# Side-chain substitutions in a nanobody designed against Cas2

The target is the CRISPR-associated endoribonuclease Cas2 from Erysipelotrichaceae, or possibly one domain of it: MRLMVAFDLPMVSKRDKRVYTKFRKFLMDDGFIMMQFSVYTRFCRNQADADKHIQRVKSNSPDTGNVRILSITEKQFEDMLLIVGTAIPTGREVDKKFTLVIE

The starting binder is a nanobody (VHH): QVQLQESGGGLVQAGGSLRLSCAASGRIFIIYAMGWYRQAPGKERELVATISLLGKTSYADSVRGRFTIARDNAKNTVYLQMNSLNPEDTAVYYCNAFAQLLGDDDLYDYWGQGTQVTVSS

Backbone model:
């Protein structure tokens, strides 16, 4: 199963940028991977693992802007269509050349 | 490293217009926001305008309605259209980019060297 976090945080002031950077760093440290601008995903082994990470996101979200989280199945994530544009490069694209993607 | 190159500054009479440009180059992964700041002699650097990756804009009250910020994401370039200029707009204008470099998880502010705008009465 997969968690998806989408957020819209201000990036105007120096304080806004610090808040943005801190939240993004928390997501990366918690095992989320950037899918696109302000949209992050994390693989979760089961519902208990998902619930734990949902609580961590709740506890680390700023109180400005908005932050949303959605739980989806791995099937739904694999079936996601990229209608326009190209995928953002990740370590997975390098791995696709010579390795089995574990997800 | 990100390099920011400003252009379009100069001398203009009050009531006139200028268009500033700033192009970002280097080993950039994503530029999350771009903006313009200005600093008049003896004053602190102040925000003029910002634009996010998705086009969300913000303006200082002193320039709202007169200045317009726009961004060309394909060129990593930001523009500032400055209309109805007055002598109080005289300053060095600095380009700013809030960006992530390739291979770096952290986000940083990058600054241009500045371009002089002088508005004569």
């Amino acid at each position: 199963m997969r968690l998806m976090v989408a957020f819209d945080l201000p990036m105007v002031s120096k304080r806004d940028k610090r808040v943005y950077t801190k939240f993004r760093k928390f997501l990366m440290d918690d095992g989320f991977i950037m899918m696109q601008f302000s949209v992050y995903t994390r693989f979760c082994r089961n519902q208990a693992d998902a619930d734990k990470h949902i609580q961590r996101v709740k506890s680390n979200s700023p109180d400005t802007g908005n932050v949303r989280i959605l739980s989806i199945t791995e099937k739904q994530f694999e079936d996601m269509l990229l209608i326009v544009g190209t995928a953002i490069p990740t370590g997975r694209e390098v791995d696709k050349k010579f390795t089995l993607v574990i997800e | 490293q990100v390099q920011l190159q400003e252009s379009g500054g100069g001398l203009v009479q009050a009531g006139g217009s200028l268009r500033l440009s700033c192009a970002a180059s280097g080993r950039i992964f994503i530029i999350y926001a771009m903006g313009w700041y200005r600093q008049a002699p003896g004053k602190e650097r102040e925000l003029v305008a910002t634009i996010s990756l998705l086009g969300k804009t913000s303006y200082a009250d002193s320039v709202r309605g007169r200045f317009t910020i726009a961004r060309d994401n394909a060129k990593n370039t930001v523009y500032l259209q400055m209309n109805s200029l007055n002598p109080e707009d005289t300053a060095v204008y600095y380009c700013n980019a809030f960006a992530q470099l390739l291979g770096d998880d952290d986000l940083y502010d990058y600054w241009g060297q500045g371009t002089q705008v002088t508005v004569s009465s």

The site combines helical target residues (K17, Y20, R24, M28) with strand residues (D8, M34) and loop residues (M11, F37). Initially, the binder's CDR1 and CDR2 meet around target F37, while CDR3 lies against the helical residues. Numbering is sequential along each chain and follows no antibody scheme.

All structures and binding effects here come from computation and still await experimental testing. Each step makes substitutions in the template, the best binder design up to that point.

## 1. F29R/F98G

Binder F29, in CDR1, rests against target P89, while F98, in CDR3, contacts target M11, K17 and Y20. In the prediction, F29R/F98G appears highly detrimental to binding, and the template stands. No reliable bound structure emerges. Glycine probably leaves a hole where the F98 ring sat, although the new charge at 29 could also contribute.

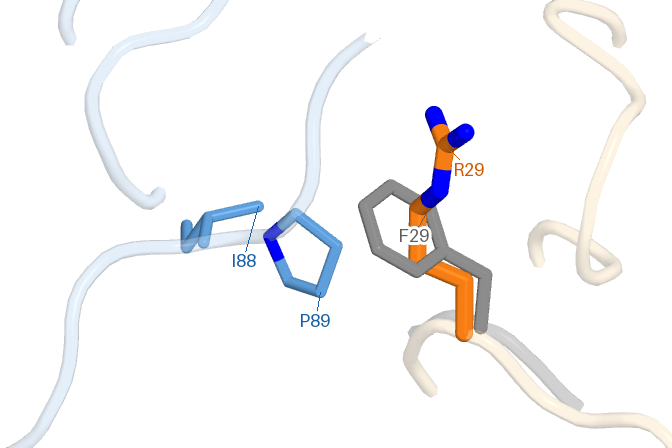
F29R overlaid on the earlier pose near target I88 and P89, with the old side chain gray, the new one orange and target residues blue. Here and below, any dashes link polar atoms that lie close in one sampled model; only those that persist from model to model count as bonds in the text.

## 2. L53F/L54G

Both of these CDR2 leucines lie against target F37. After L53F/L54G, the binder is predicted to hold the target more tightly, and the variant becomes the template. F53 keeps the contact with F37, which G54 only grazes. Pairing two aromatic rings may improve the packing, and glycine may give the loop room to settle, but the two effects are not separated.

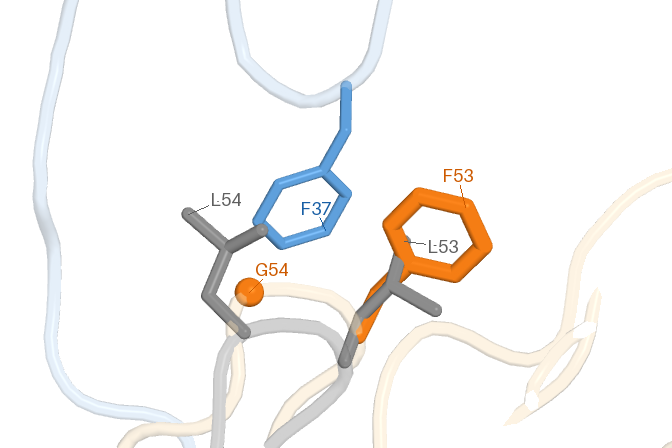
L53F/L54G beside target F37.

## 3. Y32H

Binder Y32, in CDR1, sits among target Y20, R24 and F37 and hydrogen bonds to R24. The model suggests that Y32H lowers affinity, so it is set aside. Histidine keeps all three neighbours but hydrogen bonds to Y20 instead. The pose shifts: binder I30 moves from target M34 to F37, and binder L107 loses target R24. This rearrangement may cost more than the new bond returns.

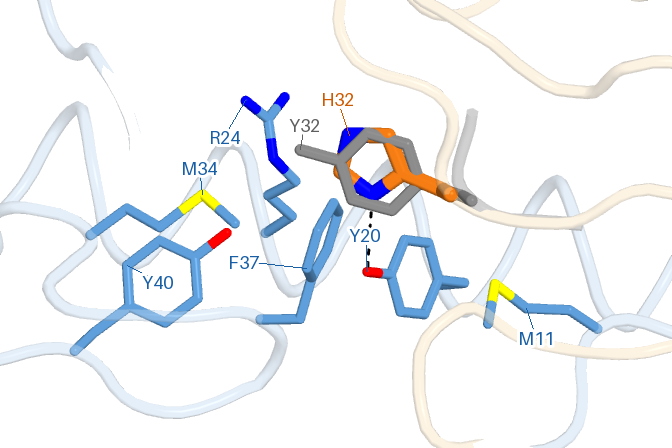
Y32H among target Y20, R24, F37 and their neighbours.

## 4. L102R

Binder L102, in CDR3, has no lasting contact with the target. Predicted binding by the L102R variant resembles that of the template, which is retained. Arginine finds no stable partner either, as might be expected of a side chain facing solvent.

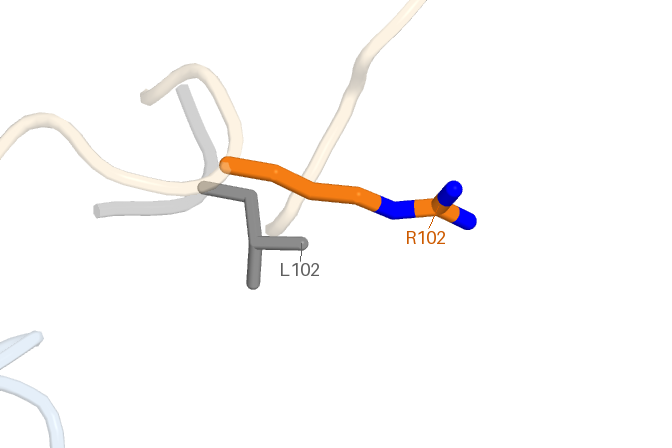
L102R, with no target residue close enough to be drawn.

## 5. S52L/F53I

In CDR2, S52 brushes target M11 and F53 leans on target F37. S52L/F53I appears strongly detrimental to modelled binding and is discarded. Both new side chains reach F37, but in a shifted pose. Binder framework residues Y37 and L47 now meet target V12, the former by a hydrogen bond to its backbone, and binder I30 leaves target M34. Added bulk at 52 or the missing ring at 53 could each explain the displacement.

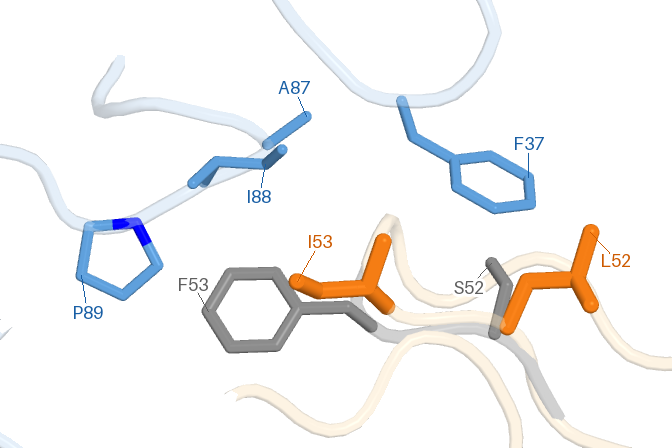
S52L/F53I near target F37, I88 and P89, with the old binder overlaid on the new pose.

## 6. F29T

The CDR1 ring of F29 lies against target P89 and T90. After F29T, the binder is expected to hold on about as tightly as the template, which stays in place. Threonine makes only glancing contact with target I88. The ring therefore seems to contribute little, pointing to a peripheral position.

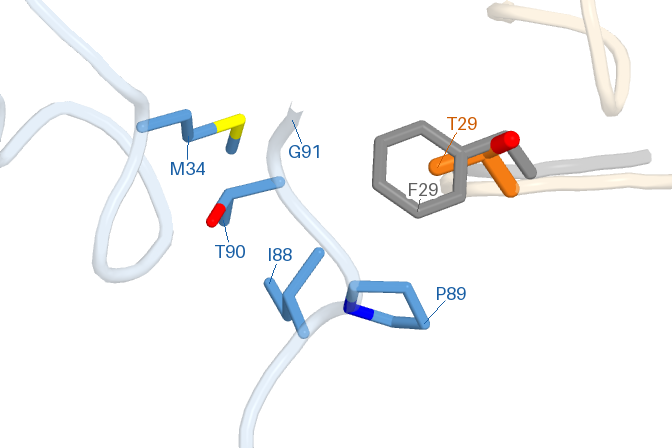
F29T near target M34, I88, P89 and T90.

## 7. F53I

Here the only change is to binder F53, the CDR2 partner of target F37. The model suggests that F53I leaves affinity far lower than before, and it is rejected. The complex cannot be placed with confidence. Since isoleucine is also hydrophobic, shape probably matters: a chain branched close to the backbone cannot reproduce a flat aromatic face. This substitution could by itself account for step 5.

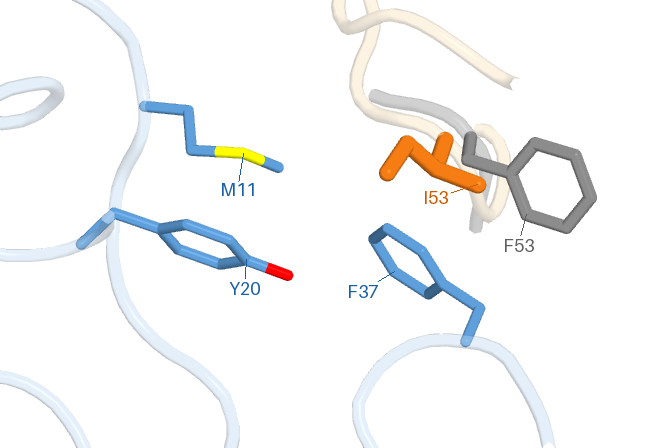
F53I overlaid on the earlier pose near target M11, Y20 and F37.

## 8. S58V/D109K

Binder S58, in CDR2, lightly touches target V12, and D109, in CDR3, forms a salt bridge with target K17. Computed binding by the S58V/D109K variant falls far behind that of the template, and neither substitution is kept. No dependable pose is found. Charge reversal is the likelier cause, since it would set one lysine against another, though valine is not tested alone.

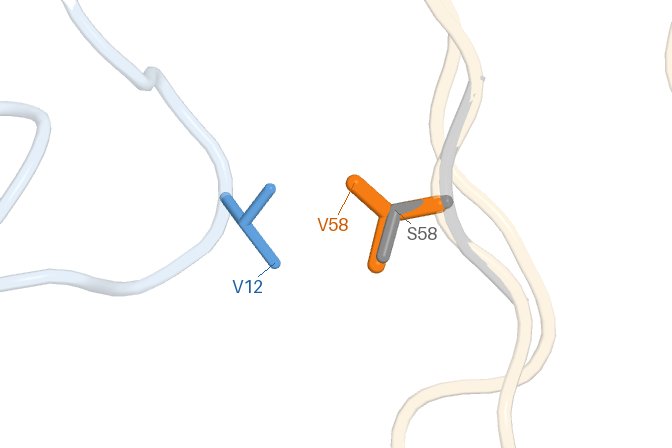
S58V overlaid on the earlier pose beside target V12.

## 9. I30F/A33W

In CDR1, I30 contacts target M34 and A33 just reaches target M11. I30F/A33W appears inconsequential for predicted binding and is not adopted. F30 lies against target F37 and I88, and W33 against target M11, Y20 and F37. Binder L47, S52 and K56 also gain packing with target V12, F37 and D8, respectively. There is evidently room for larger rings, but the contacts do not explain why filling it brings no benefit.

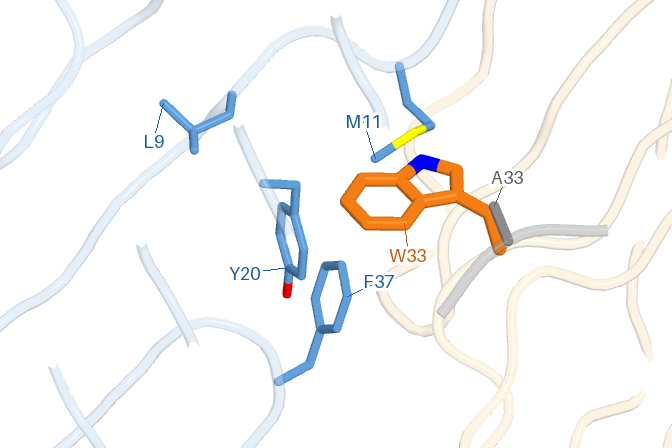
A33W among target L9, M11, Y20 and F37.

## 10. G54K

Binder G54, in CDR2, makes only marginal contact with target F37. After G54K, the modelled binder holds the target more loosely, so glycine stays. Lysine gains no consistent partner. Binder I30 and F53 pick up target F37 and M11, respectively, but binder K56 loses its salt bridge to target D8. A long, charged side chain may reshape the loop enough to break that pair.

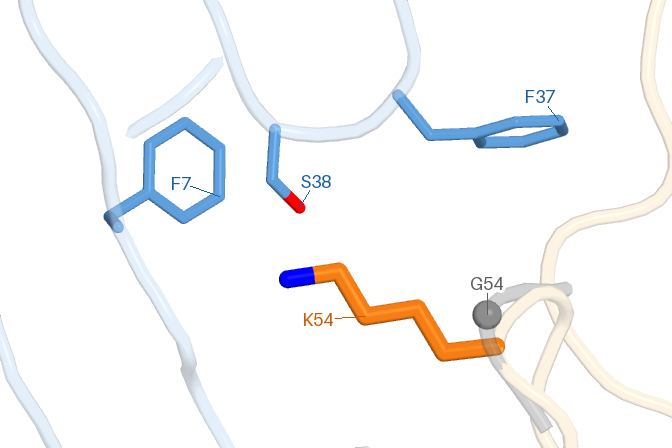
G54K near target F7, F37 and S38.

## 11. Y32F/F98L

Binder Y32 contacts target Y20, R24 and F37, with a hydrogen bond to R24, while binder F98 covers target M11 and K17. The model suggests that Y32F/F98L leaves affinity much lower, and the template is unchanged. No credible pose results. Although both substitutions look conservative, one removes a hydrogen-bonding hydroxyl and the other an aromatic ring, and either loss could be responsible.

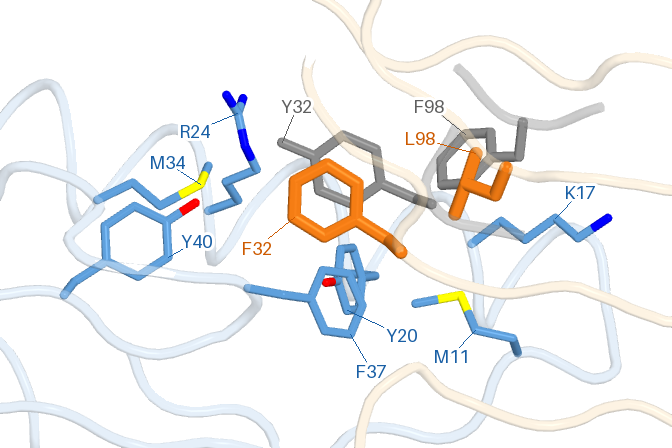
Y32F/F98L among target M11, K17, Y20, R24 and F37.

## 12. Y32H/L102R

This step combines the substitutions of steps 3 and 4, replacing binder Y32, which hydrogen bonds to target R24, and the unengaged L102. Predicted binding by the Y32H/L102R variant surpasses that of the template, and both are carried forward. H32 again hydrogen bonds to target Y20 while touching R24 and F37, and R102 still has no regular partner. Binder I30 loses target M34, but this time L107 keeps target R24. Neither substitution helps alone, and the contacts leave the joint gain unexplained. An indirect effect on CDR3 conformation is one possibility.

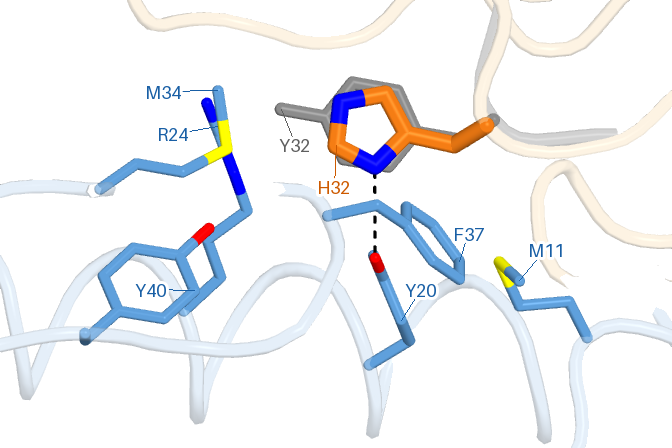
Y32H among target M11, Y20, R24 and F37.

## 13. L107M

Binder L107, in CDR3, nestles against target Y20 and R24. L107M appears detrimental to computed binding, and leucine is retained. Methionine keeps both contacts and adds target T21, while binder I30 regains target M34. The contacts thus do not account for the decline, though a more flexible chain may cost more to immobilize.

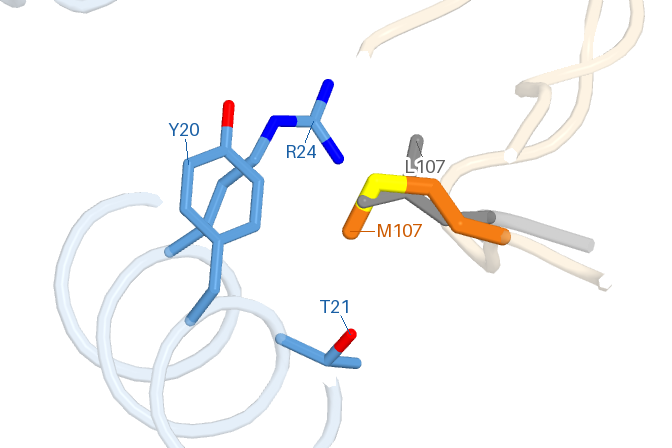
L107M beside target Y20, T21 and R24.

## 14. F29M

In the current template, binder F29 rests on target M34 and I88. After F29M, the binder is predicted to grip the target more tightly, making this variant the template. Methionine only skims those two residues, so added contact is not the explanation. A pliable hydrophobic chain may suit this edge better than either a rigid ring or the short, polar threonine tried on an earlier template.

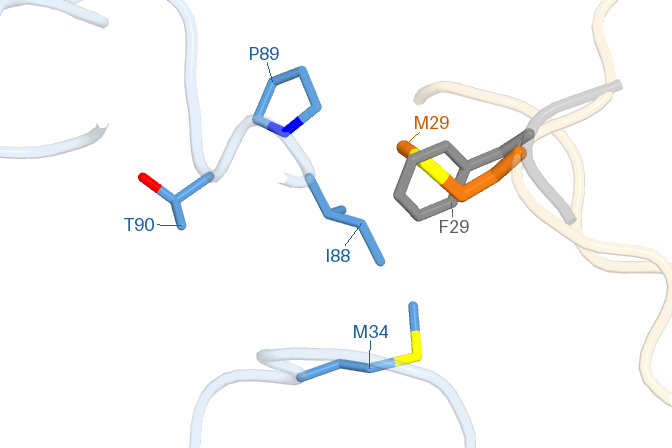
F29M near target M34, I88, P89 and T90.

## 15. A33S/F53V

Binder A33 now contacts target M11, and F53 remains against target F37. The model suggests that A33S/F53V leaves affinity far lower than before, and the pair is dropped. Both new residues keep these partners. Valine plausibly repeats the shape mismatch of isoleucine with even less surface, although a serine hydroxyl beside the nonpolar M11 may add to the penalty.

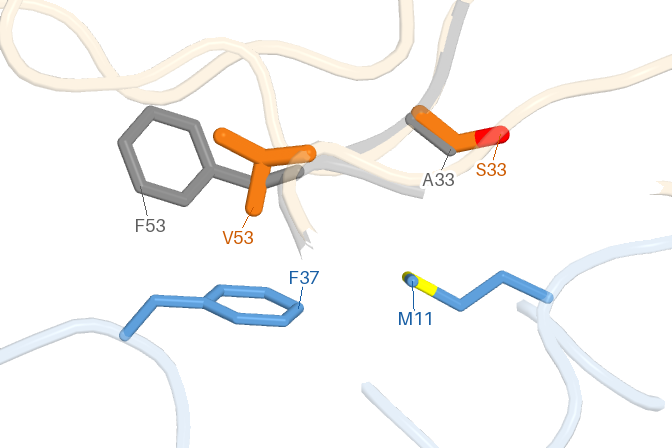
A33S/F53V beside target M11 and F37.

## 16. S52I/L107F

Binder S52 lies at the fringe of target M11 and F37, and L107 sits against target Y20 and R24. Modelled binding by the S52I/L107F variant trails that of the template by a wide margin, so it goes no further. The bound arrangement becomes uncertain. Both side chains grow, and crowding at either position is a reasonable inference.

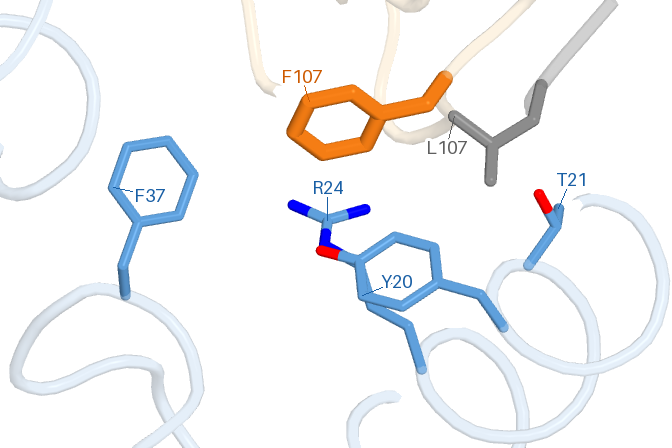
L107F near target Y20, T21, R24 and F37.

## 17. G54Y/F98Q

Binder G54 grazes target F37, while F98 lies over target M11 and K17. G54Y/F98Q appears severely detrimental to predicted binding, and the template is kept. No convincing complex is obtained. Tyrosine may crowd CDR2, and glutamine puts a polar amide where a ring covered nonpolar surface, but their shares of the loss are unknown.

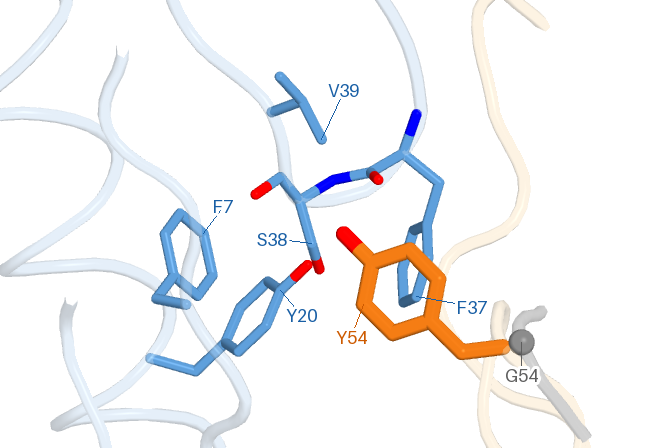
G54Y overlaid on the earlier pose near target F7, Y20, F37 and S38.

## The resulting design

The best design overall is the template from step 14: QVQLQESGGGLVQAGGSLRLSCAASGRIMIIHAMGWYRQAPGKERELVATISFGGKTSYADSVRGRFTIARDNAKNTVYLQMNSLNPEDTAVYYCNAFAQLRGDDDLYDYWGQGTQVTVSS

It carries F29M, Y32H, L53F, L54G and L102R. Its interface is modelled with confidence, and it is predicted to bind far better than the starting nanobody.

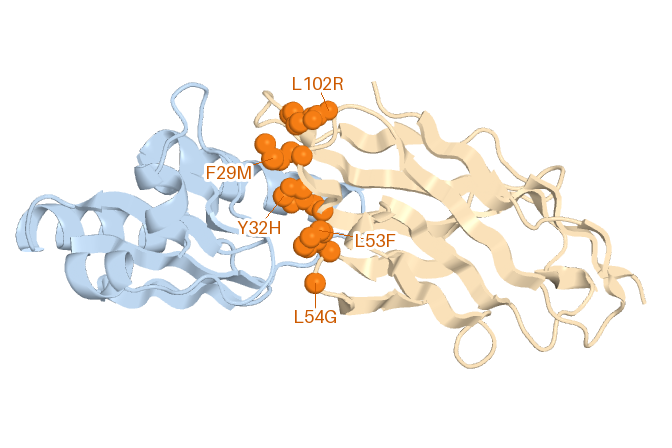
The final complex, with the target pale blue, the binder pale orange and side chains that differ from the start shown as orange spheres.

## What this target wants from a binder

The predictions favor aromatic packing on the target's nonpolar patch. Binder position 53 is best served by phenylalanine against target F37, and isoleucine or valine should be avoided there. Binder F98, over target M11 and K17, also seems worth preserving: every variant lacking it fares much worse, though each carries a second substitution. Position 32 suits a ring that can hydrogen bond, with histidine preferred to tyrosine only alongside R102. Leucine is favored over methionine at 107, against target Y20 and R24.

Polar contacts surround this core in the final model. Binder D109 and N96 engage target K17, Q100 and D105 engage target R24 (the latter through a backbone hydrogen bond), and K56 pairs with target D8. Most are not probed individually, but both variants that disrupt the D109 or K56 salt bridge are predicted to bind less well.

Elsewhere, the predictions favor methionine at 29, glycine at 54 and, more tentatively, serine at 52. They give no encouragement to bulk at 52 or 54, a positive charge facing target K17, or larger side chains added simply to make more contacts.